User: What is the target, and where does the binder sit?

Advisor: It is a NUDIX hydrolase from Bacteroidota, possibly just one domain. The site spans an N-terminal helix and neighboring strands and loops. Binding outcomes here are judged from predicted structures, so both are computed rather than measured.

User: The target sequence is: MNKVKEVFGNKVRIRASGLCFKEDAILLIKHNIGGQYLWAPPGGGVEFGESIDQTIIREFKEETSLNVKPGHFLFFNEFINKPLHAIELFYKINSFKGELAIGIDTELKEYKIIEDVDFFTQSQISNLPPDQLHTILKICNNPIELLHIRGQLK

The starting baseline, a 67-residue minibinder, is: VKFTQIPVEDEDYDNVTAYSFIDEAGEEVILYLVRDEDGKVIAVAGYNKPVTPKEAEAFNKYVKANQ

Computed backbone of the complex, before any changes:
């Protein structure tokens, strides 16, 4: 039938991400999606039967090699661009352990290649191309302010 | 790996392009690429099966070279 609808349509996807800070620097991942780069906090799709905390812990290990302790819910963002529809949940990360490194993944669960991972200060984010920044990185001058946002991003 | 742009049958998604390639098993694989209104790629997905990291890297290079 309609292959586009089979792949993308009739699905609202739940994603869970963590805002992880080292002092005033936020942990970001550089994704390569069809040749387009995107800097975003670590996170990914919630799988059937997996809690949000389990999702965040798994995604941080897979993407950054860090073992994290998720904290409380902060805010969510709704992304609609047909045929795509996602609810992105953002949680505080209370603590992390381990050595930061791009995680080794033998299979792609989502279509993206991780090209870099690091902690970014406000100044460093301001030097990144704006068209490569996730929406949440544009709503506050200082990323630490994201920890005080609640509810739905507007 | 050789990627060929193919027609998208659904006119309701004018921001979606489709590509095909032949995998190691000799099977045709279809990839869909989604752009936002500014032309920025926001998603890629495979029809009926996931792609390998090597296939994804090759496709990313192909798309970048043919922008």
């Amino acid at each position: 039938m309609n292959k586009v609808k089979e792949v993308f349509g009739n699905k609202v996807r739940i994603r869970a991400s963590g805002l992880c800070f080292k002092e005033d620097a936020i942990l970001l991942i550089k994704h390569n999606i069809g040749g387009q780069y995107l800097w975003a906090p670590p996170g990914g799709g919630v799988e059937f039967g997996e809690s949000i905390d389990q999702t965040i812990i798994r995604e941080f290990k897979e993407e950054t090699s860090l073992n994290v302790k998720p904290g409380h819910f902060l805010f969510f963002n709704e992304f609609i661009n047909k045929p795509l529809h996602a609810i992105e949940l953002f949680y505080k990360i209370n603590s992390f352990k381990g050595e930061l490194a791009i995680g080794i993944d033998t299979e792609l669960k989502e279509y993206k290649i991780i090209e870099d991972v690091d902690f970014f200060t406000q100044s460093q984010i301001s030097n990144l191309p704006p068209d490569q920044l996730h929406t949440i990185l544009k709503i506050c001058n200082n990323p630490i302010e994201l920890l005080h946002i609640r509810g739905q991003l507007k | 790996v050789k990627f060929t742009q193919i027609p998208v049958e659904d006119e309701d998604y004018d921001n979606v392009t489709a590509y095909s390639f032949i995998d190691e098993a000799g099977e045709e694989v279809i990839l869909y690429l989604v752009r936002d209104e500014d032309g920025k790629v926001i998603a890629v997905a495979g029809y009926n099966k996931p792609v390998t990291p090597k296939e994804a890297e090759a496709f990313n290079k192909y798309v970048k070279a043919n922008q």

The first trial changes binder Tyr32 to Arg, Val34 to Met and Lys40 to Gln. Tyr32 rests on target Lys3, Val4, Val7 and Phe8, Val34 on Phe8 and Pro83, and Lys40 on Gln36 while hydrogen-bonding to Asp131's backbone. Is predicted binding better afterward, or not?

Advisor: Not. It's far worse, with no reliable pose. Arginine may suit that largely hydrophobic patch poorly, but the substitutions can't be separated.

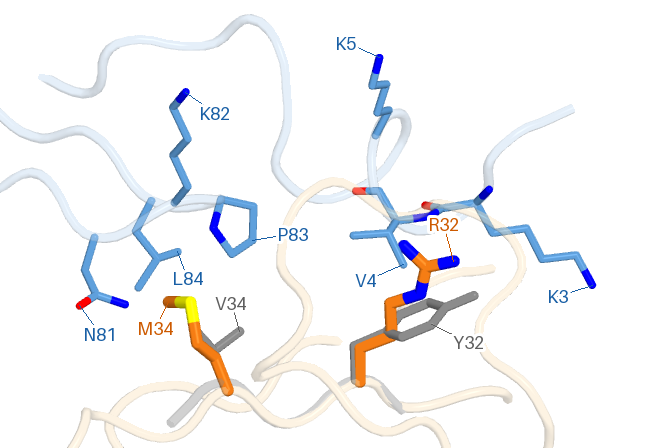
Tyr32 to Arg and Val34 to Met, overlaid on the earlier pose near target Val4 and Pro83, with old side chains gray, new ones orange and target residues blue. Each close-up shows one of several predicted models, with close polar atoms joined by dashes; only those that persist from model to model count as bonds in the text.

User: Next come Tyr32 to Val, on that same patch, and Val44 to Met, a strand residue against target Ile33 and Tyr111. What do they do to binding?

Advisor: They weaken predicted binding. Val32 reaches only target Met1 and Phe8, and Met44 loses Ile33. Reduced coverage of the helix plausibly contributes.

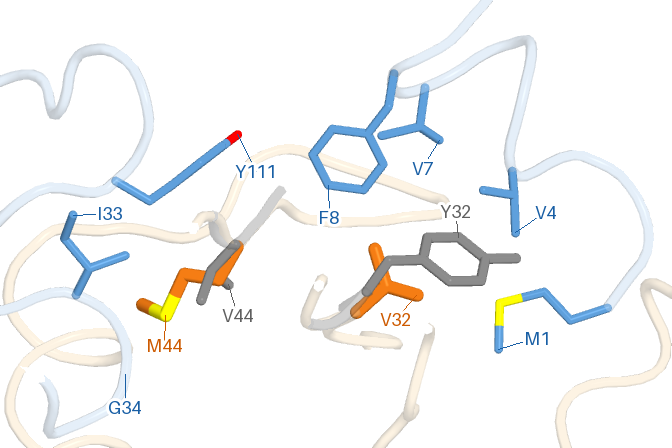
Tyr32 to Val and Val44 to Met, with target Met1, Phe8, Ile33 and Tyr111.

User: Binder loop residue Val41 touches target Ile33, and strand residue Gly46 grazes Val7. True or false: Val41 to Ala with Gly46 to Pro would cost binding.

Advisor: False; predicted binding improves, and this becomes the baseline. Ala41 meets target Gly34 instead, while Pro46 still only grazes Val7. Proline may stiffen the backbone, but the contacts don't explain the gain.

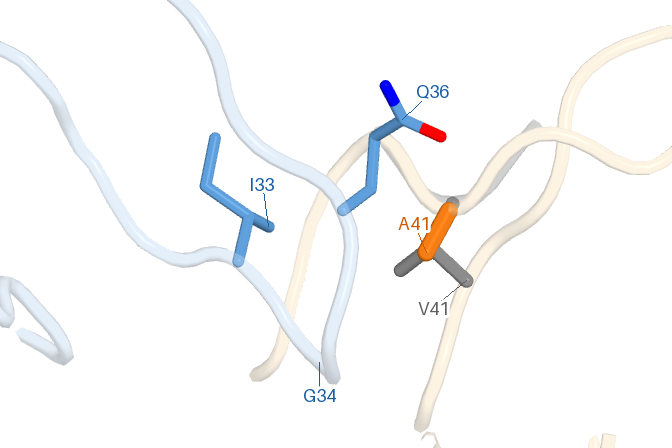
Val41 to Ala, with target Ile33, Gly34 and Gln36.

User: Ala56, in the binder's helix, lies against target Tyr111 and Ile113, with a backbone hydrogen bond to Tyr111. How would binding shift with Ala56 to Lys?

Advisor: It would likely weaken. Lys56 keeps those contacts, but binder Glu57 loses Ile113. A charge probably sits badly on this hydrophobic surface.

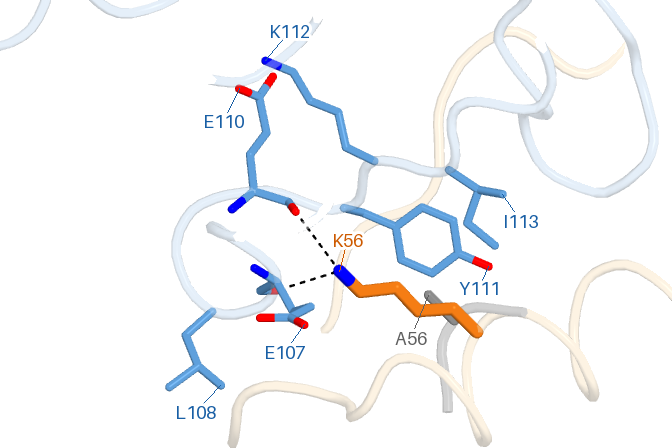
Ala56 to Lys, with target Leu108, Tyr111 and Ile113.

User: Is binding better after Ala56 to Gly and Phe59 to Glu, both helix residues that lean on target Tyr111?

Advisor: No, the prediction is far worse and yields no dependable pose. Glycine can loosen a helix and glutamate replaces a ring with a charge, so either could be responsible.

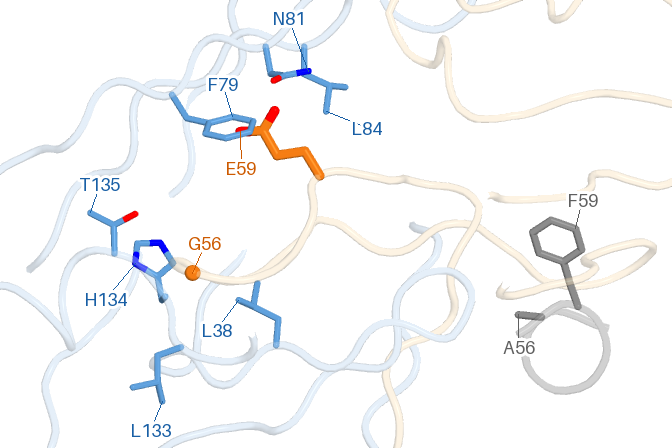
Ala56 to Gly and Phe59 to Glu, overlaid on the earlier pose, with target Leu38, Phe79 and His134.

User: Binder loop residue Asp10 hydrogen-bonds to target Asn2, Ala41 touches Gly34, and Ala56 touches Tyr111 and Ile113. What do Asp10 to Thr, Ala41 to Tyr and Ala56 to Leu do?

Advisor: Nothing notable; predicted binding holds steady, and the baseline stays. Thr10 keeps its bond, Tyr41 adds target Ile33 and Gln36, and Leu56 adds Leu108 but drops the backbone bond. Contacts lost at binder Val34, Lys40 and Val44 may offset the additions.

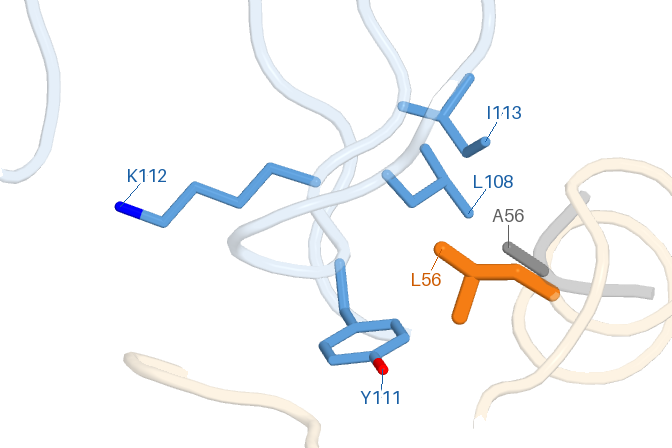
Ala56 to Leu, with target Leu108, Tyr111 and Ile113.

User: Binder Lys40 contacts target Gln36 and Asp131, Ile42 contacts Asn81 and Leu84, and Val44 contacts Ile33 and Tyr111. True or false: Lys40 to Tyr, Ile42 to Leu and Val44 to Leu would cost binding.

Advisor: True, predicted binding falls sharply, leaving no trustworthy pose. Strands favor beta-branched residues like isoleucine and valine, so the leucines may matter, as may losing the lysine.

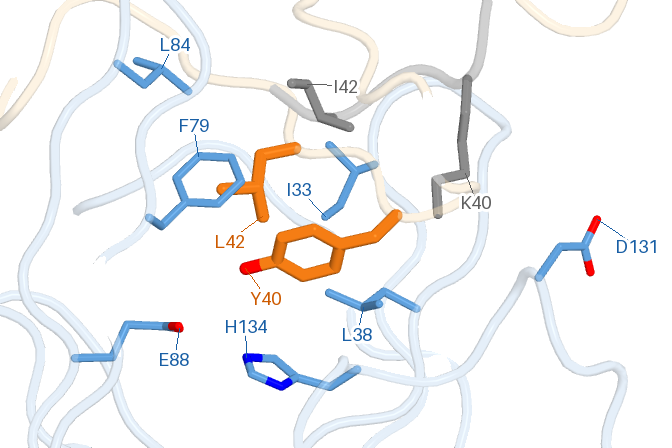
Lys40 to Tyr and Ile42 to Leu, with target Phe79, Leu84 and Asp131.

User: Binder loop residue Tyr13 spans target Val4, Lys5, Lys82 and Pro83. How would binding shift with Tyr13 to Met, plus Ala56 to Trp beside Tyr111?

Advisor: It would probably not shift, so neither is kept. Met13 loses Lys82, Trp56 trades the backbone bond for target Leu108, and binder Glu9 gains a salt bridge to Lys3. Both positions seem to accept other hydrophobic shapes.

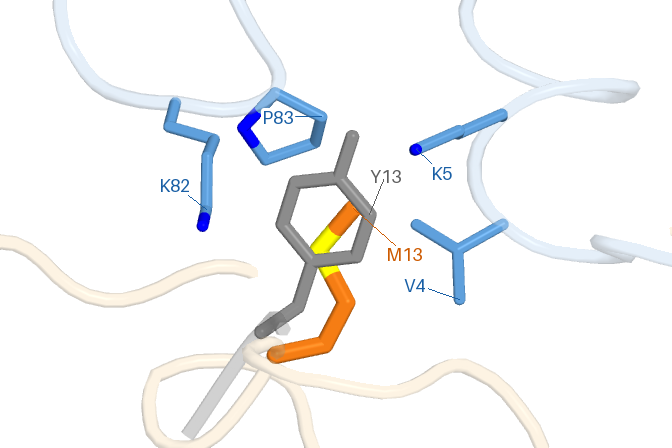
Tyr13 to Met, with target Val4, Lys5, Lys82 and Pro83.

User: Pro53, in the binder's helix, rests on target Leu108. Is binding better after Pro53 to Lys, or not?

Advisor: Better, yes, in the prediction, making this the baseline. Lys53 only brushes Leu108 and Ile113, so its own contacts don't explain it. The distant salt bridge from binder Glu9 to target Lys3 appears, though it accompanied no gain in the previous trial.

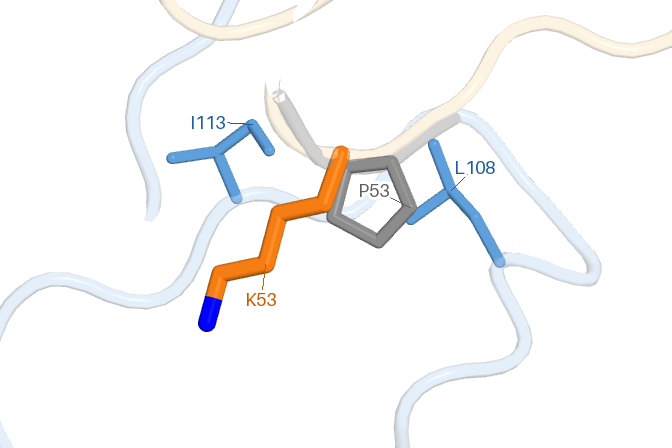
Pro53 to Lys, with target Leu108 and Ile113.

User: What do Pro46 to Ile, Lys53 to Met and Ala56 to Asn do? Pro46 skims target Val7, Lys53 skims Leu108 and Ile113, and Ala56 sits on Tyr111 and Ile113.

Advisor: They greatly weaken predicted binding. Ile46 makes only glancing contact, Met53 settles on Ile113, and Asn56 loses the backbone bond. Polar asparagine may be a poor match, but two residues from earlier gains also disappear.

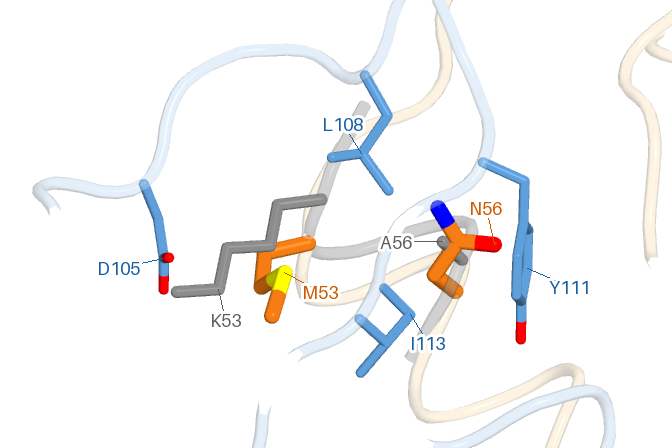
Lys53 to Met and Ala56 to Asn, with target Leu108, Tyr111 and Ile113.

User: True or false: Ile42 to Tyr, against target Asn81 and Leu84, with Ala56 to Met, against Tyr111 and Ile113, would cost binding.

Advisor: True, predicted binding drops. Tyr42 adds target Phe79 and a hydrogen bond to Asn81, and Met56 reaches Leu108 but loses the backbone bond. Binder Val16 and Val34 lose contact with Pro83 and Leu84, respectively, perhaps because the bulkier ring displaces them.

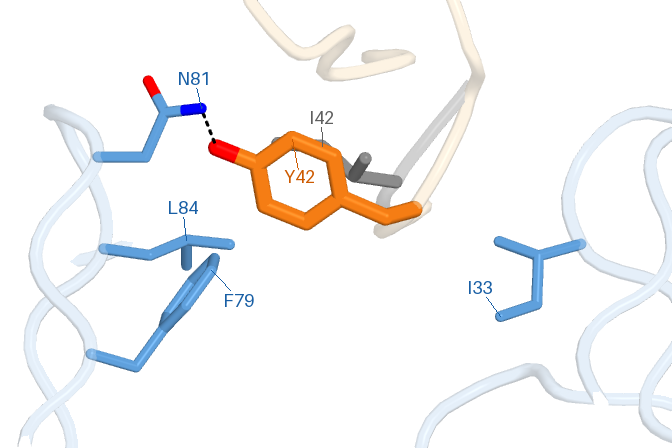
Ile42 to Tyr, with target Phe79, Asn81 and Leu84.

User: Binder loop residue Glu24 has no lasting contact, and helix residue Glu57 touches target Ile113. How would binding shift with Glu24 to Asp and Glu57 to Lys?

Advisor: It would probably not shift, and the baseline stands. Asp24 stays uninvolved and Lys57 still touches Ile113, suggesting that contact depends little on charge.

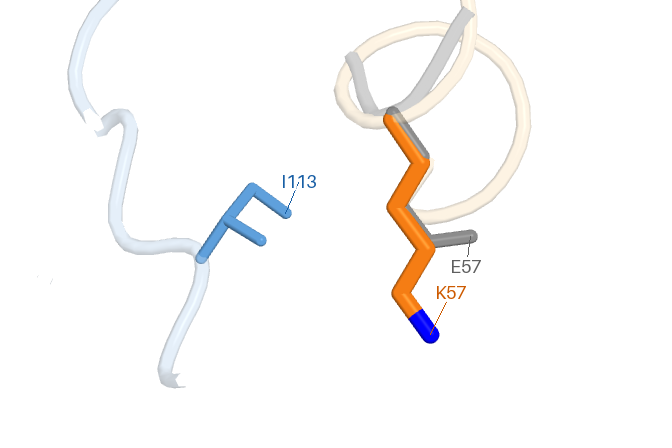
Glu57 to Lys, with target Ile113.

User: Is binding better after Tyr13 to Trp and Leu33 to Val? Tyr13 covers target Val4, Lys5, Lys82 and Pro83, while binder strand residue Leu33 hardly reaches Gly34.

Advisor: Not better; predicted binding is about unchanged, so neither is kept. Trp13 covers the same residues, and Val33 has no persistent contact. The larger ring apparently adds little.

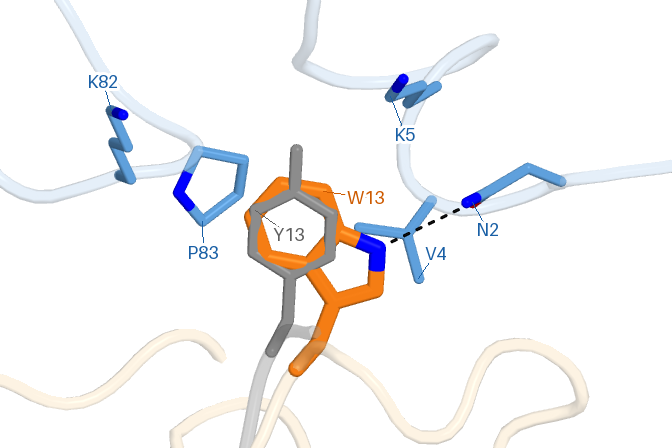
Tyr13 to Trp, with target Val4, Lys5, Lys82 and Pro83.

User: What does Lys40 to Arg do, given that this loop lysine touches target Gln36 and bonds to Asp131's backbone?

Advisor: Nothing notable; predicted binding holds, and Lys40 stays. Arg40 forms a salt bridge with Asp131, while binder Glu9 loses its bridge to target Lys3. These may cancel, or both may be worth little.

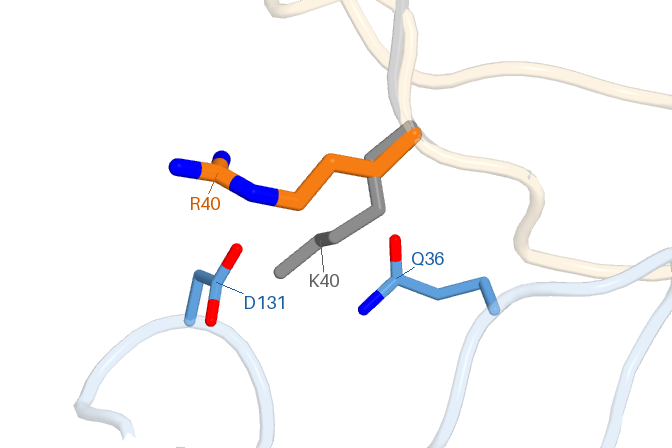
Lys40 to Arg, with target Gln36 and Asp131.

User: True or false: Tyr32 to Phe, on the strand facing target Lys3, Val4, Val7 and Phe8, would cost binding.

Advisor: False; predicted binding is retained, and the baseline stays. Phe32 keeps the same partners, suggesting that the ring does the work and the hydroxyl is dispensable.

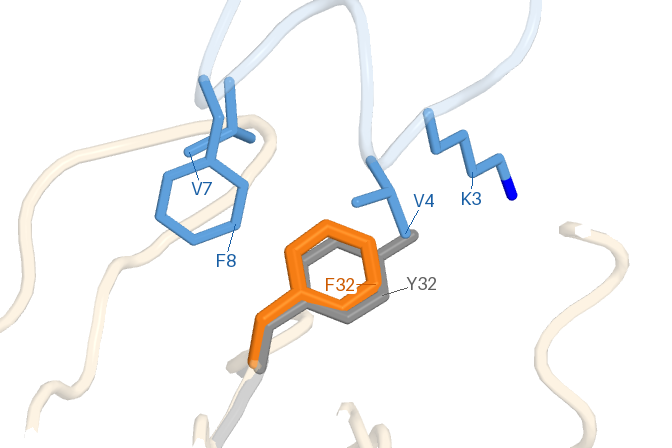
Tyr32 to Phe, with target Lys3, Val4, Val7 and Phe8.

User: How would binding shift with Tyr13 to Glu, Pro46 to Phe and Val63 to Asn? Tyr13 bridges the target's helix and Pro83 loop, Pro46 brushes Val7, and helix residue Val63 touches Gly34.

Advisor: It would likely weaken severely; no convincing pose emerges. Lost hydrophobic packing at 13 or 63, or crowding at 46, could be the cause.

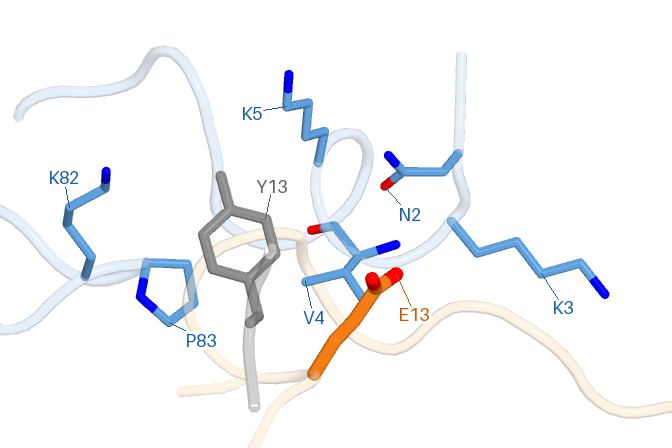
Tyr13 to Glu, overlaid on the earlier pose, with target Val4, Lys5, Lys82 and Pro83.

User: Binder loop residue Asp36 grazes target Asn81, helix residue Asn60 hydrogen-bonds to Asn32, Gly34 and Tyr111, and Val63 touches Gly34. Is binding better after Asp36 to Ser, Asn60 to Gln and Val63 to Asp?

Advisor: No, it's predicted to be far worse. Ser36 still grazes Asn81, Gln60 keeps only Asn32, and Asp63 scarcely meets Gly34. Glutamine may be too long for the hydrogen-bond network, though the charge at 63 is also suspect.

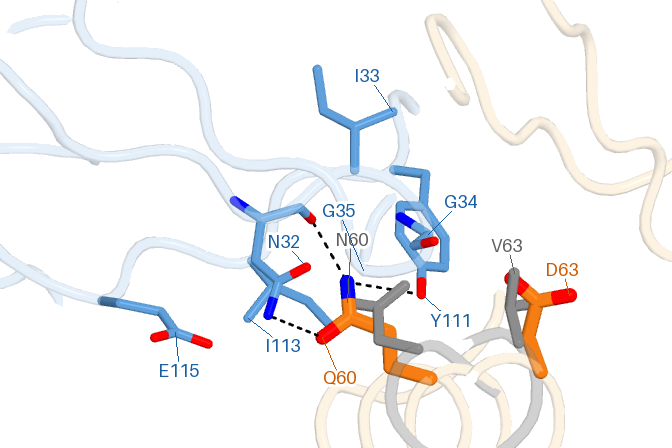
Asn60 to Gln and Val63 to Asp, with target Asn32, Gly34 and Tyr111.

User: What do Tyr32 to Phe, Pro50 to Asp and Ala56 to Ile do? Tyr32 covers the target's helix, loop residue Pro50 has no regular partner, and Ala56 meets Tyr111 and Ile113.

Advisor: They strengthen predicted binding and enter the baseline. Phe32 keeps its contacts, Asp50 hydrogen-bonds to target Tyr111, and Ile56 trades the backbone bond for Leu108. Binder Ala45 and Pro46 gain Tyr111 as Asn60 releases it. Since Phe32 alone is neutral, the rearrangement around Tyr111 is the likelier reason.

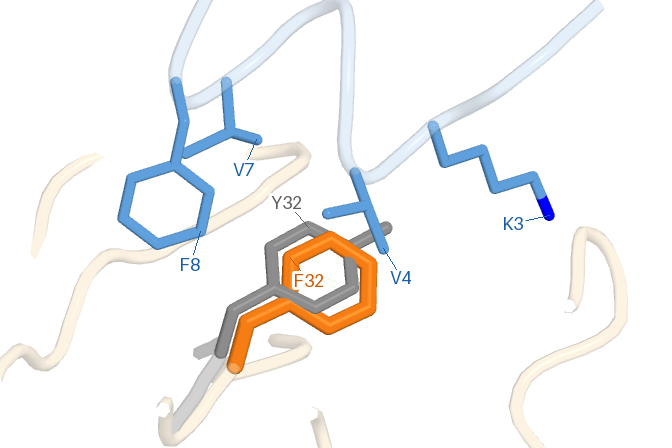
Tyr32 to Phe, with target Lys3, Val4, Val7 and Phe8.

User: In the binder's helix, Glu57 touches target Ile113, and Lys64 skims Gly35 and Tyr37. True or false: Glu57 to Lys with Lys64 to Leu would cost binding.

Advisor: False; predicted binding is about the same, and neither is kept. Lys57 retains Ile113 and Leu64 settles against Gly35, a contact seemingly too peripheral to matter.

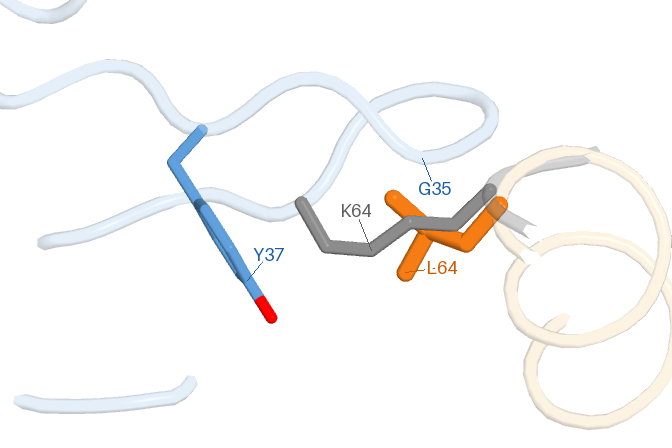
Lys64 to Leu, with target Gly35 and Tyr37.

User: Which design is best overall?

Advisor: The one carrying Tyr32 to Phe, Val41 to Ala, Gly46 to Pro, Pro50 to Asp, Pro53 to Lys and Ala56 to Ile. It is predicted to bind far better than the start, with a confidently modelled interface.

Its sequence is: VKFTQIPVEDEDYDNVTAYSFIDEAGEEVILFLVRDEDGKAIAVAPYNKDVTKKEIEAFNKYVKANQ

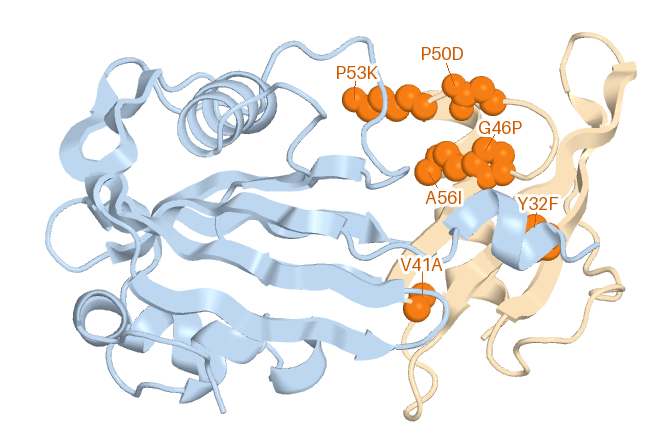
The final complex, with the target pale blue, the binder pale orange and side chains that differ from the start as orange spheres.

User: What does this target want from a binder?

Advisor: The predictions favor an aromatic ring at binder position 32 over target Val4, Val7 and Phe8, and a large hydrophobic residue at 13 between Val4 and Pro83. Target Leu108, Tyr111 and Ile113 are well served by Ile56 with Asp50 as a hydrogen-bond partner, though those arrive together. Lys53 is favored over proline, and Ala41 and Pro46 as a pair, for unclear reasons.

They also favor keeping binder Val34, Ile42 and Val44 as compact hydrophobic contacts, lysine or arginine at 40 near target Asp131, and Asn60 and Val63 against the target's Asn32 to Gly34 stretch. Lysine at 56 is disfavored on its own. Combined trials also caution against other polar residues there, polar or charged ones at 13, 59 and 63, losing the ring at 32, and extra bulk at 42. More contacts alone don't guarantee better predicted binding.